# A minibinder for an OB domain-containing protein

The starting design is a 64-residue minibinder that lays its third and fourth helices against a mostly helical stretch of its target, an OB domain-containing protein.

Target: MEVKRLIAKKASVGEIDNGTFVKKEGFVSSYVLTNLGRRLSRVRVLGLIVDKFISPDERYATITLDDSTDTIRCKAFVNTKIFDGFGAGDLVDIFGKIREYNGEVYIIPEIVKKAEPNLETLRILELERIFREQRKKIKKIQELQKQTSDLNELKTIVKQFMILEDAEGILEAQKVLENLAEEKVTSSSETKSKILNLIGNLDKGKGADYQEILTKSGLPENDVDFAIQDLLESGVCFEPTPGKIKKL

Starting design: SLEEIFAKMTDKELTKLLKILKEGKGGENPEKVEEIMLALARFLVKNGPTEATRKKMRALRELV

Structure prediction before any mutation:
């Protein structure tokens, strides 16, 4: 098996933080899958240091990097001297690997360079071009998907317009979005079922009291209100008197 | 090349270019305007940091 060196991709902190971490094993590098379908294993991020921490024994150091789109920590576990000469208020261009632990996505820095303010505007323009080009690829894939439903045919055709890896990232991002939408629909349906059962259990003949439903549900008031409104609108429940909810 | 053109321009000519780019953002060739803006930003980074390049970069930032 051939091990490939991954090129550091210019990225915004916001796209990293809003992405999905994809854990891989063995020789295949883990990555963040961004909302636009970019796979990020090694990144180049330009930002302001807003905080620096060094442990008392100097075996662990972090900086917090803010690129105006979000913040991310860069963590040094062995080579803590990589942050020497840098502190809060410095603009830096960082090359590093993306890692995840306990739900936190962070960067293991490989290179830290002091950056002049002029680089900030250049990086914004570079990222805007990168994202526009990525959106063109997305639109092209969506166009081709209207012409064929066969994934193998799609992958063959798409090679005429882009590197297959770019297309695979975009298709993967579509799948993640589809899965999240399905999870949200399922969660909303479960909330309605829970509320309906509570209404039945709390109703003593004149309907279940709204405040008692809210209290006993243990759910946020907005979720309870939405579920009850939906049950009333669908005709599953009615309001026999103000503040009382009853099953039909 | 755009770099050679920028190197021969005076500060006044570069300021005029920035005005033209601002007017052209909503025009017929937005990708061409962006390519010129990107090339100018690269030129200013390469020839800085100076007070002059920082001033022009701030003006360019306002167009982004």
């Amino acid at each position: 098996m051939e091990v490939k060196r991954l090129i550091a991709k210019k990225a915004s902190v916001g796209e990293i933080d809003n992405g999905t971490f994809v854990k891989k094993e063995g020789f295949v590098s883990s990555y963040v899958l961004t909302n636009l379908g970019r796979r990020l294993s090694r990144v180049r991020v330009l930002g302001l240091i807003v905080d620096k921490f060094i442990s008392p024994d100097e075996r662990y150091a972090t900086i917090t990097l803010d690129d105006s789109t979000d913040t991310i920590r860069c963590k040094a576990f062995v080579n803590t001297k990589i942050f020497d000469g840098f502190g809060a208020g410095d603009l830096v261009d960082i090359f590093g690997k993306i890692r995840e632990y306990n739900g936190e996505v962070y960067i293991i820095p490989e290179i830290v360079k002091k950056a002049e303010p002029n680089l900030e505007t250049l990086r914004i323009l570079e990222l805007e071009r990168i994202f526009r080009e990525q959106r063109k690829k997305i639109k092209k894939i969506q166009e081709l998907q209207k012409q064929t439903s066969d994934l193998n045919e799609l992958k063959t055709i798409v090679k005429q317009f882009m590197i297959l890896e770019d297309a695979e990232g975009i298709l993967e991002a579509q799948k993640v979005l589809e899965n999240l939408a399905e999870e949200k629909v399922t969660s909303s349906s479960e909330t309605k079922s829970k509320i309906l059962n509570l209404i039945g259990n709390l109703d003593k003949g004149k309907g279940a009291d709204y405040q008692e439903i809210l209290t006993k549900s243990g759910l946020p008031e907005n979720d309870v209100d939405f579920a009850i409104q939906d049950l009333l609108e669908s005709g599953v429940c009615f309001e026999p008197t103000p503040g009382k909810i009853k099953k039909l | 090349s755009l770099e050679e053109i920028f190197a021969k321009m005076t500060d006044k000519e570069l300021t005029k270019l920035l005005k033209i780019l601002k007017e052209g953002k909503g025009g017929e060739n937005p990708e061409k305007v962006e390519e010129i803006m990107l090339a100018l930003a690269r030129f200013l980074v390469k020839n800085g940091p100076t007070e002059a390049t920082r001033k022009k970069m701030r003006a360019l930032r306002e167009l982004v």

Residues numbered above 100 are the target's; the others named here are the binder's. Met37, Leu38, Ala41 and Val45 on the third helix cover Leu122 and Leu125, while Glu31, Glu34 and Glu35 pair with Lys136, Arg132 and Arg129. The fourth helix lies along Asn118, Thr121 and Ile124.

All structures and binding effects here are predicted by computer, not measured. Each step alters the parent sequence, meaning the best design so far.

## Step 1: isoleucine in place of Ala41, tyrosine in place of Arg54

Ala41 rests on Leu122, and Arg54 on the fourth helix grazes Glu116, Pro117 and Asn118. What do these replacements do?

The variant scores far below the parent, with no reliable placement on the target. Either replacement could be responsible.

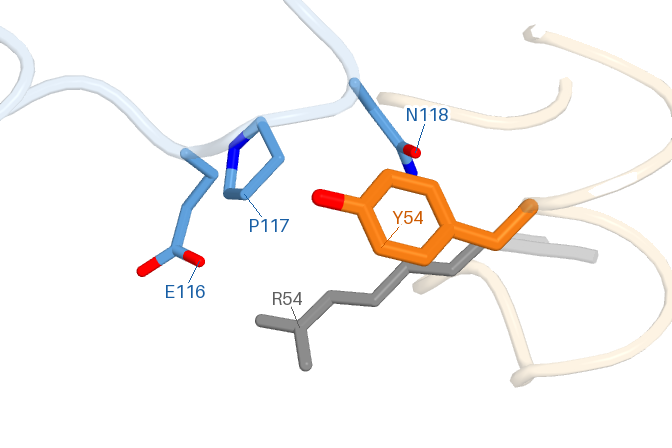
Tyrosine in place of Arg54, overlaid on the parent's pose near Glu116, Pro117 and Asn118 (old side chain gray, new orange, target blue). Dashes in these pictures mark polar contacts in a single prediction; a bond that most other predictions lack is treated as absent in the text.

## Step 2: aspartate in place of Glu31, lysine in place of Glu35

These glutamates pair with Lys136 and Arg129, respectively. What if one shortens and the other reverses charge?

The modelled interaction gets much weaker. Asp31 keeps its salt bridge, but Lys35 finds no steady partner, and Pro49 leaves Glu116. Arg129 probably repels the lysine.

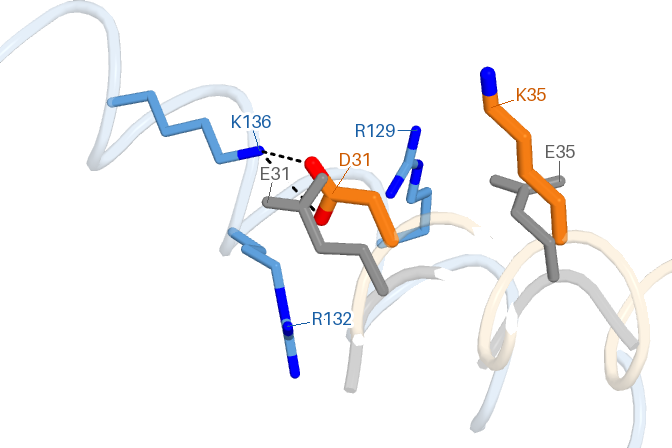
Aspartate and lysine in place of Glu31 and Glu35, with Arg129, Arg132 and Lys136.

## Step 3: tyrosine in place of Glu35

Can an uncharged ring stand in for the acid paired with Arg129?

This design scores below the parent. Tyr35 makes no lasting contact, and the Pro49–Glu116 and Arg61–Glu120 contacts disappear. Negative charge seems to matter at position 35.

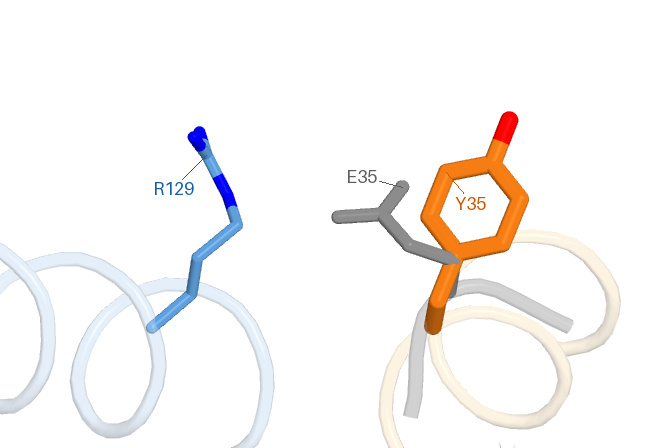
Tyrosine in place of Glu35, with Arg129.

## Step 4: isoleucine in place of Ala41

How does enlarging the alanine against Leu122 fare alone?

It scores far below the parent and yields no dependable pose. This replacement could by itself account for step 1, likely through crowding.

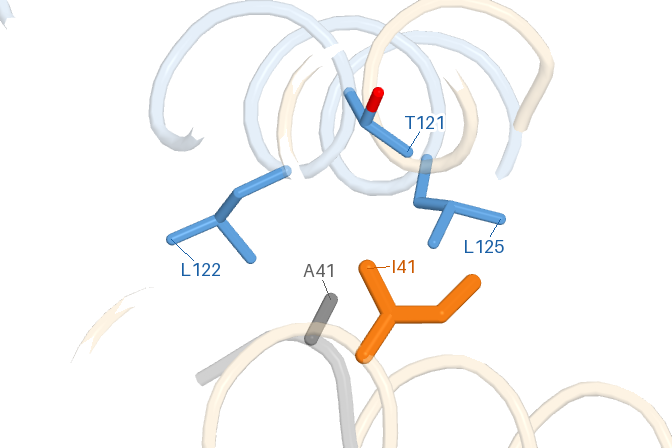
Isoleucine in place of Ala41, overlaid on the parent's pose near Thr121, Leu122 and Leu125.

## Step 5: arginine in place of Glu31, aspartate in place of Glu34

Glu31 pairs with Lys136, while Glu34 pairs with Arg132 near the like-charged Glu128. What follows when both change?

A much weaker modelled interaction results. The binder shifts: Arg31 has no stable contact, Asp34 only brushes Asn118 and Thr121, and Glu35 and Arg61 lose their salt bridges. The acidic cluster may help align the helix.

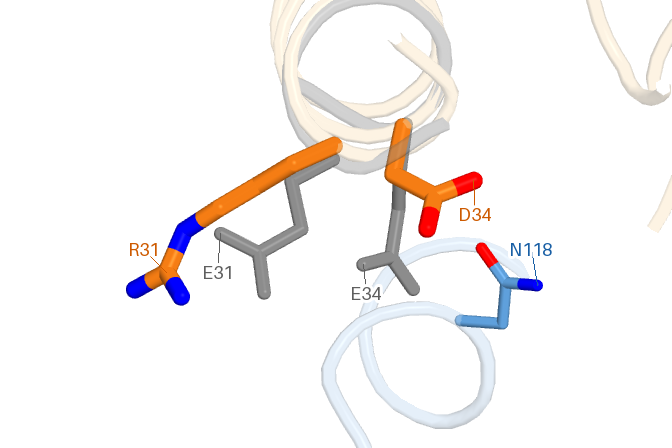
Arginine and aspartate in place of Glu31 and Glu34, with Asn118 and the parent overlaid on the new pose.

## Step 6: leucine in place of Val45

Val45 nestles against Asn118, Leu119 and Leu122. What does an extra carbon do?

The modelled interaction becomes far weaker, and the binder's position is uncertain. Leucine may reach too far for this space.

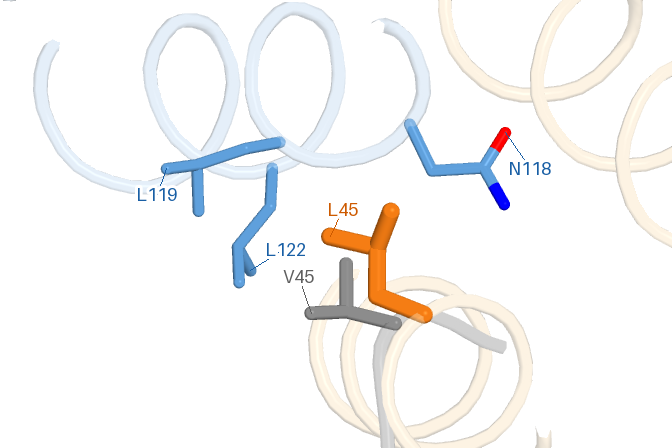
Leucine in place of Val45, overlaid on the parent's pose near Asn118, Leu119 and Leu122.

## Step 7: phenylalanine in place of Ala41, isoleucine in place of Arg42

Both old residues touch Leu122, and Arg42 also lies near the positive Arg129. How does a more hydrophobic pair compare?

It scores far below the parent, without a credible pose. Crowding at position 41 is again plausible; the effect of Ile42 cannot be separated.

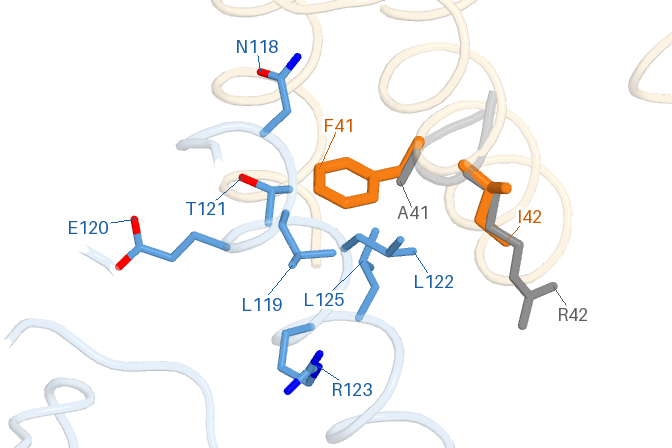
Phenylalanine and isoleucine in place of Ala41 and Arg42, overlaid on the parent's pose around Thr121, Leu122 and Leu125.

## Step 8: tryptophan in place of Val64

The binder's terminal valine leans on Ile124 and Leu125. What happens with a large ring there?

The modelled interaction gets much weaker, and no trustworthy arrangement emerges. Even the chain's end may have limited room.

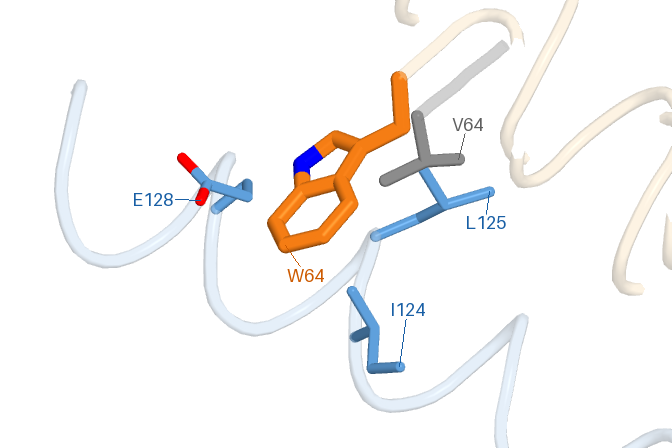
Tryptophan in place of Val64, with Ile124, Leu125 and Glu128.

## Step 9: tyrosine in place of Leu38, histidine in place of Pro49

Leu38 contacts Leu125, Glu126 and Arg129, while the loop residue Pro49 touches Glu116. How do aromatic replacements fare?

Together they score far below the parent, leaving the pose unresolved. Tyrosine might fit poorly in leucine's space, though the loop change could also contribute.

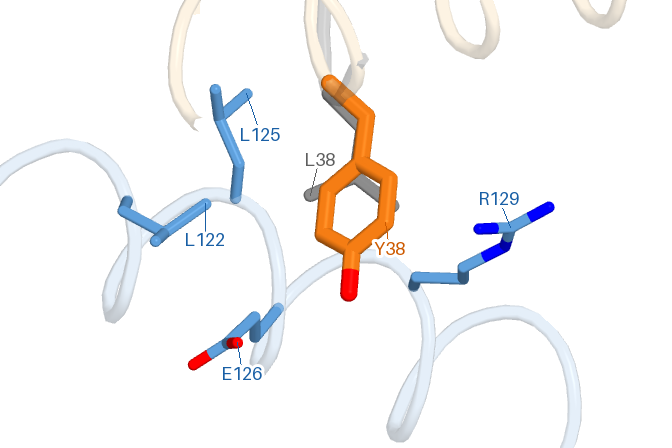
Tyrosine in place of Leu38, with Leu122, Leu125, Glu126 and Arg129.

## Step 10: isoleucine in place of Val45

What if the side chain against Asn118, Leu119 and Leu122 grows but keeps valine's branching?

The modelled interaction is far weaker, with no reliable placement. Since leucine behaved alike, size appears to be the limit.

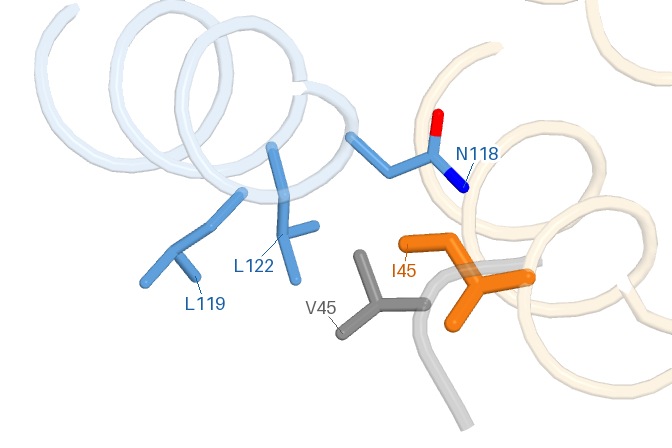
Isoleucine in place of Val45, with Asn118, Leu119 and Leu122.

## Step 11: glutamate in place of Pro49

Pro49 lies against Glu116. What does an acid do in this loop?

The modelled interaction gets stronger, and this variant becomes the parent sequence. Glu49 touches Glu116 and hydrogen-bonds to both the backbone and side chain of Asn118. The Gly48 backbone also bonds to Asn118, Glu31 adds a salt bridge to Arg132, and Leu60 meets Leu125. These gains apparently outweigh repulsion from Glu116.

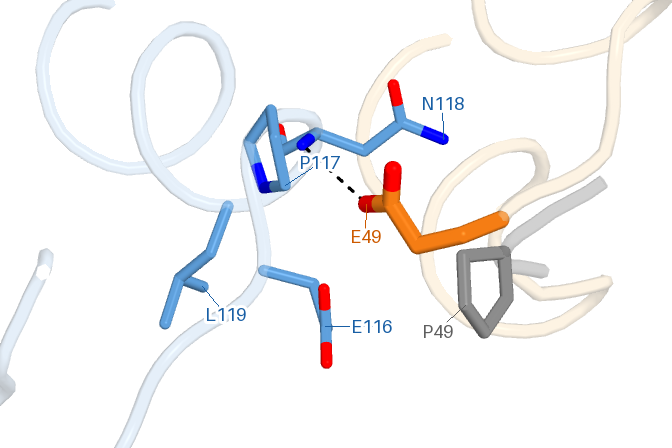
Glutamate in place of Pro49, with Glu116, Pro117, Asn118 and Leu119.

## Step 12: glycine in place of Ala41, lysine in place of Arg61

Ala41 meets Leu122, and Arg61 on the fourth helix now rests on Thr121 and Ile124. What comes of trimming both?

The pair scores below the parent. Gly41 scarcely reaches Leu122, Lys61 keeps only Thr121, and Glu35 loses its salt bridges. Glycine probably sacrifices packing and helix stability.

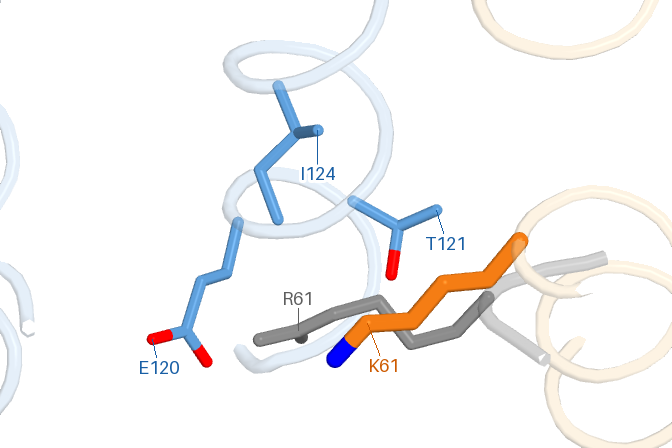
Lysine in place of Arg61, with Glu120, Thr121 and Ile124.

## Step 13: lysine in place of Arg61

What if only the arginine on Thr121 and Ile124 changes?

The design scores about level with the parent, which is retained. Lys61 again touches just Thr121, pointing to glycine as the main cost in step 12.

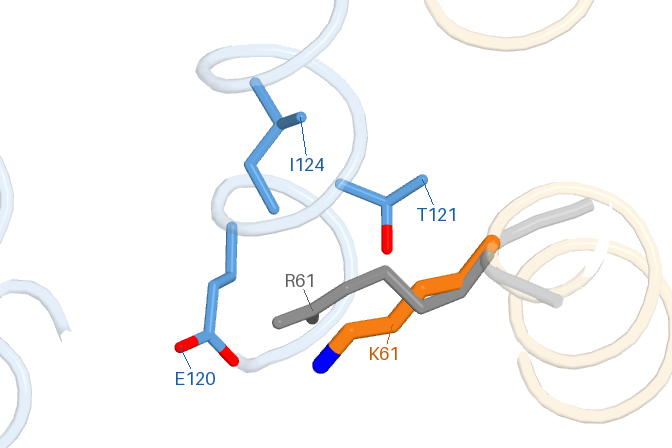
Lysine in place of Arg61, near Glu120, Thr121 and Ile124.

## Step 14: alanine in place of Met57

From the fourth helix, Met57 spans Asn118 and Thr121. How does a short side chain compare?

The modelled interaction gets far weaker, and the binder cannot be placed with confidence. Methionine likely fills space that alanine leaves empty.

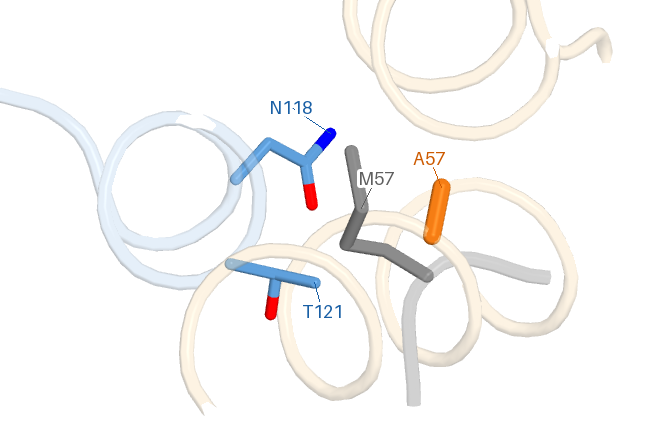
Alanine in place of Met57, overlaid on the parent's pose near Asn118 and Thr121.

## Step 15: leucine in place of Lys32, isoleucine in place of Val64

Lys32 on the third helix has no steady target contact, and Val64 now touches only Leu125. What does this pair change?

The variant scores above the parent and succeeds it. Ile64 reaches both Ile124 and Leu125, while Leu32 still has no consistent partner. Added terminal packing is a plausible cause, but neither replacement is tested alone.

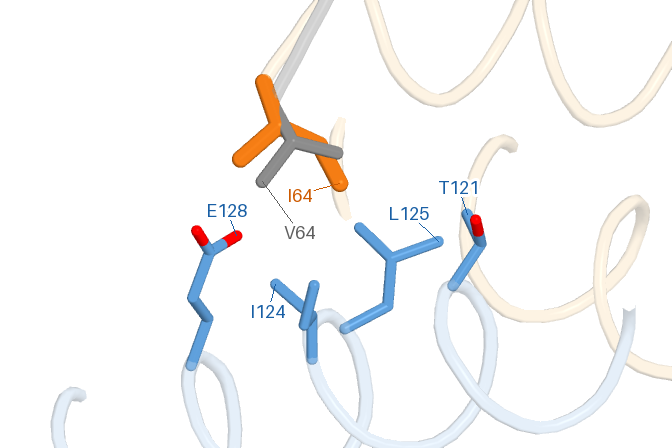
Isoleucine in place of Val64, with Thr121, Ile124, Leu125 and Glu128.

## Step 16: alanine in place of Met57

Met57 still lies on Asn118 and Thr121. How does the new parent respond to shortening it?

Again the variant scores far below, with no dependable pose. Leu32 and Ile64 evidently cannot compensate.

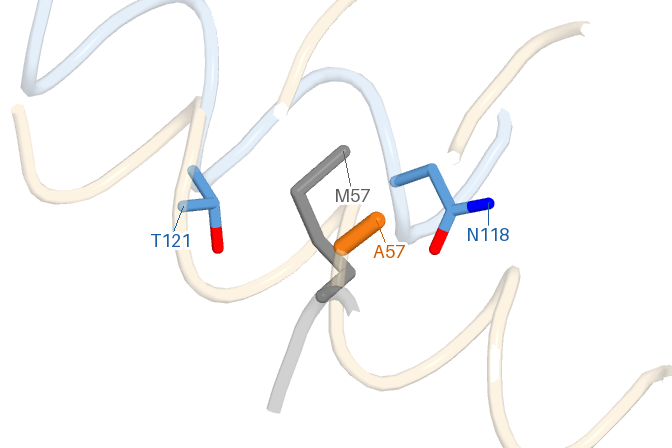
Alanine in place of Met57, laid onto the parent's pose beside Asn118 and Thr121.

## Step 17: glutamine in place of Arg54, alanine in place of Met57

Arg54 skims Asn118, beside Met57's contacts with Asn118 and Thr121. What if both change?

The modelled interaction is much weaker. Gln54 has no lasting contact, and Ala57 keeps only Asn118. New contacts appear, including Leu60–Thr121 and Arg61–Glu120, but seemingly cannot offset losing methionine.

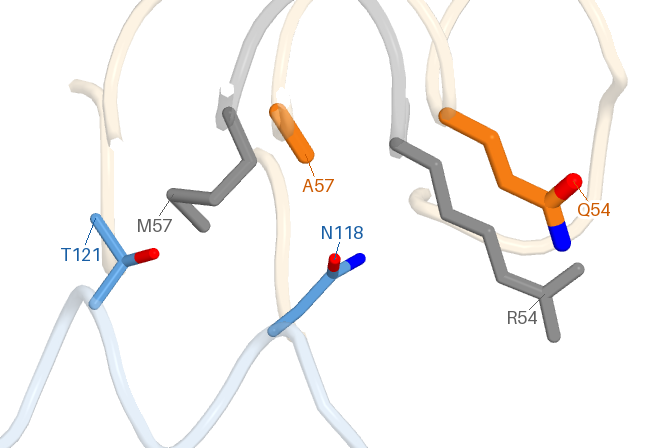
Glutamine and alanine in place of Arg54 and Met57, with Asn118 and Thr121.

## The resulting design

The best design carries Leu32, Glu49 and Ile64, and its modelled interaction is far stronger than the starting design's.

Final sequence: SLEEIFAKMTDKELTKLLKILKEGKGGENPELVEEIMLALARFLVKNGETEATRKKMRALRELI

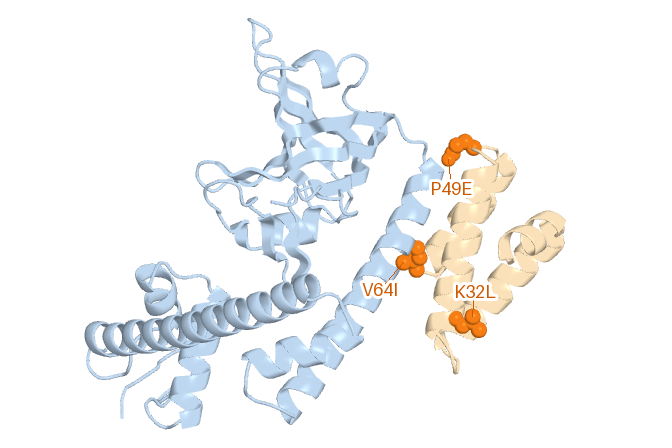
The final complex, with the target pale blue, the binder pale orange and the changed side chains as orange spheres.

## What this target wants

The predictions favor a closely fitted hydrophobic face over target Leu122 and Leu125, built from binder Met37, Leu38, Ala41, Val45 and Leu60. Position 41 does best with alanine, 45 with valine, and 57 with methionine's long reach to Asn118 and Thr121. Isoleucine appears to suit position 64, while 61 accepts arginine or lysine.

Around that face, they favor glutamates at 31, 34 and 35 opposite Arg129, Arg132 and Lys136, and a glutamate at 49 that hydrogen-bonds to Asn118. They argue against extra bulk at 41 or 45, tryptophan at 64, alanine at 57, loss of the acid at 35 and, probably, glycine at 41.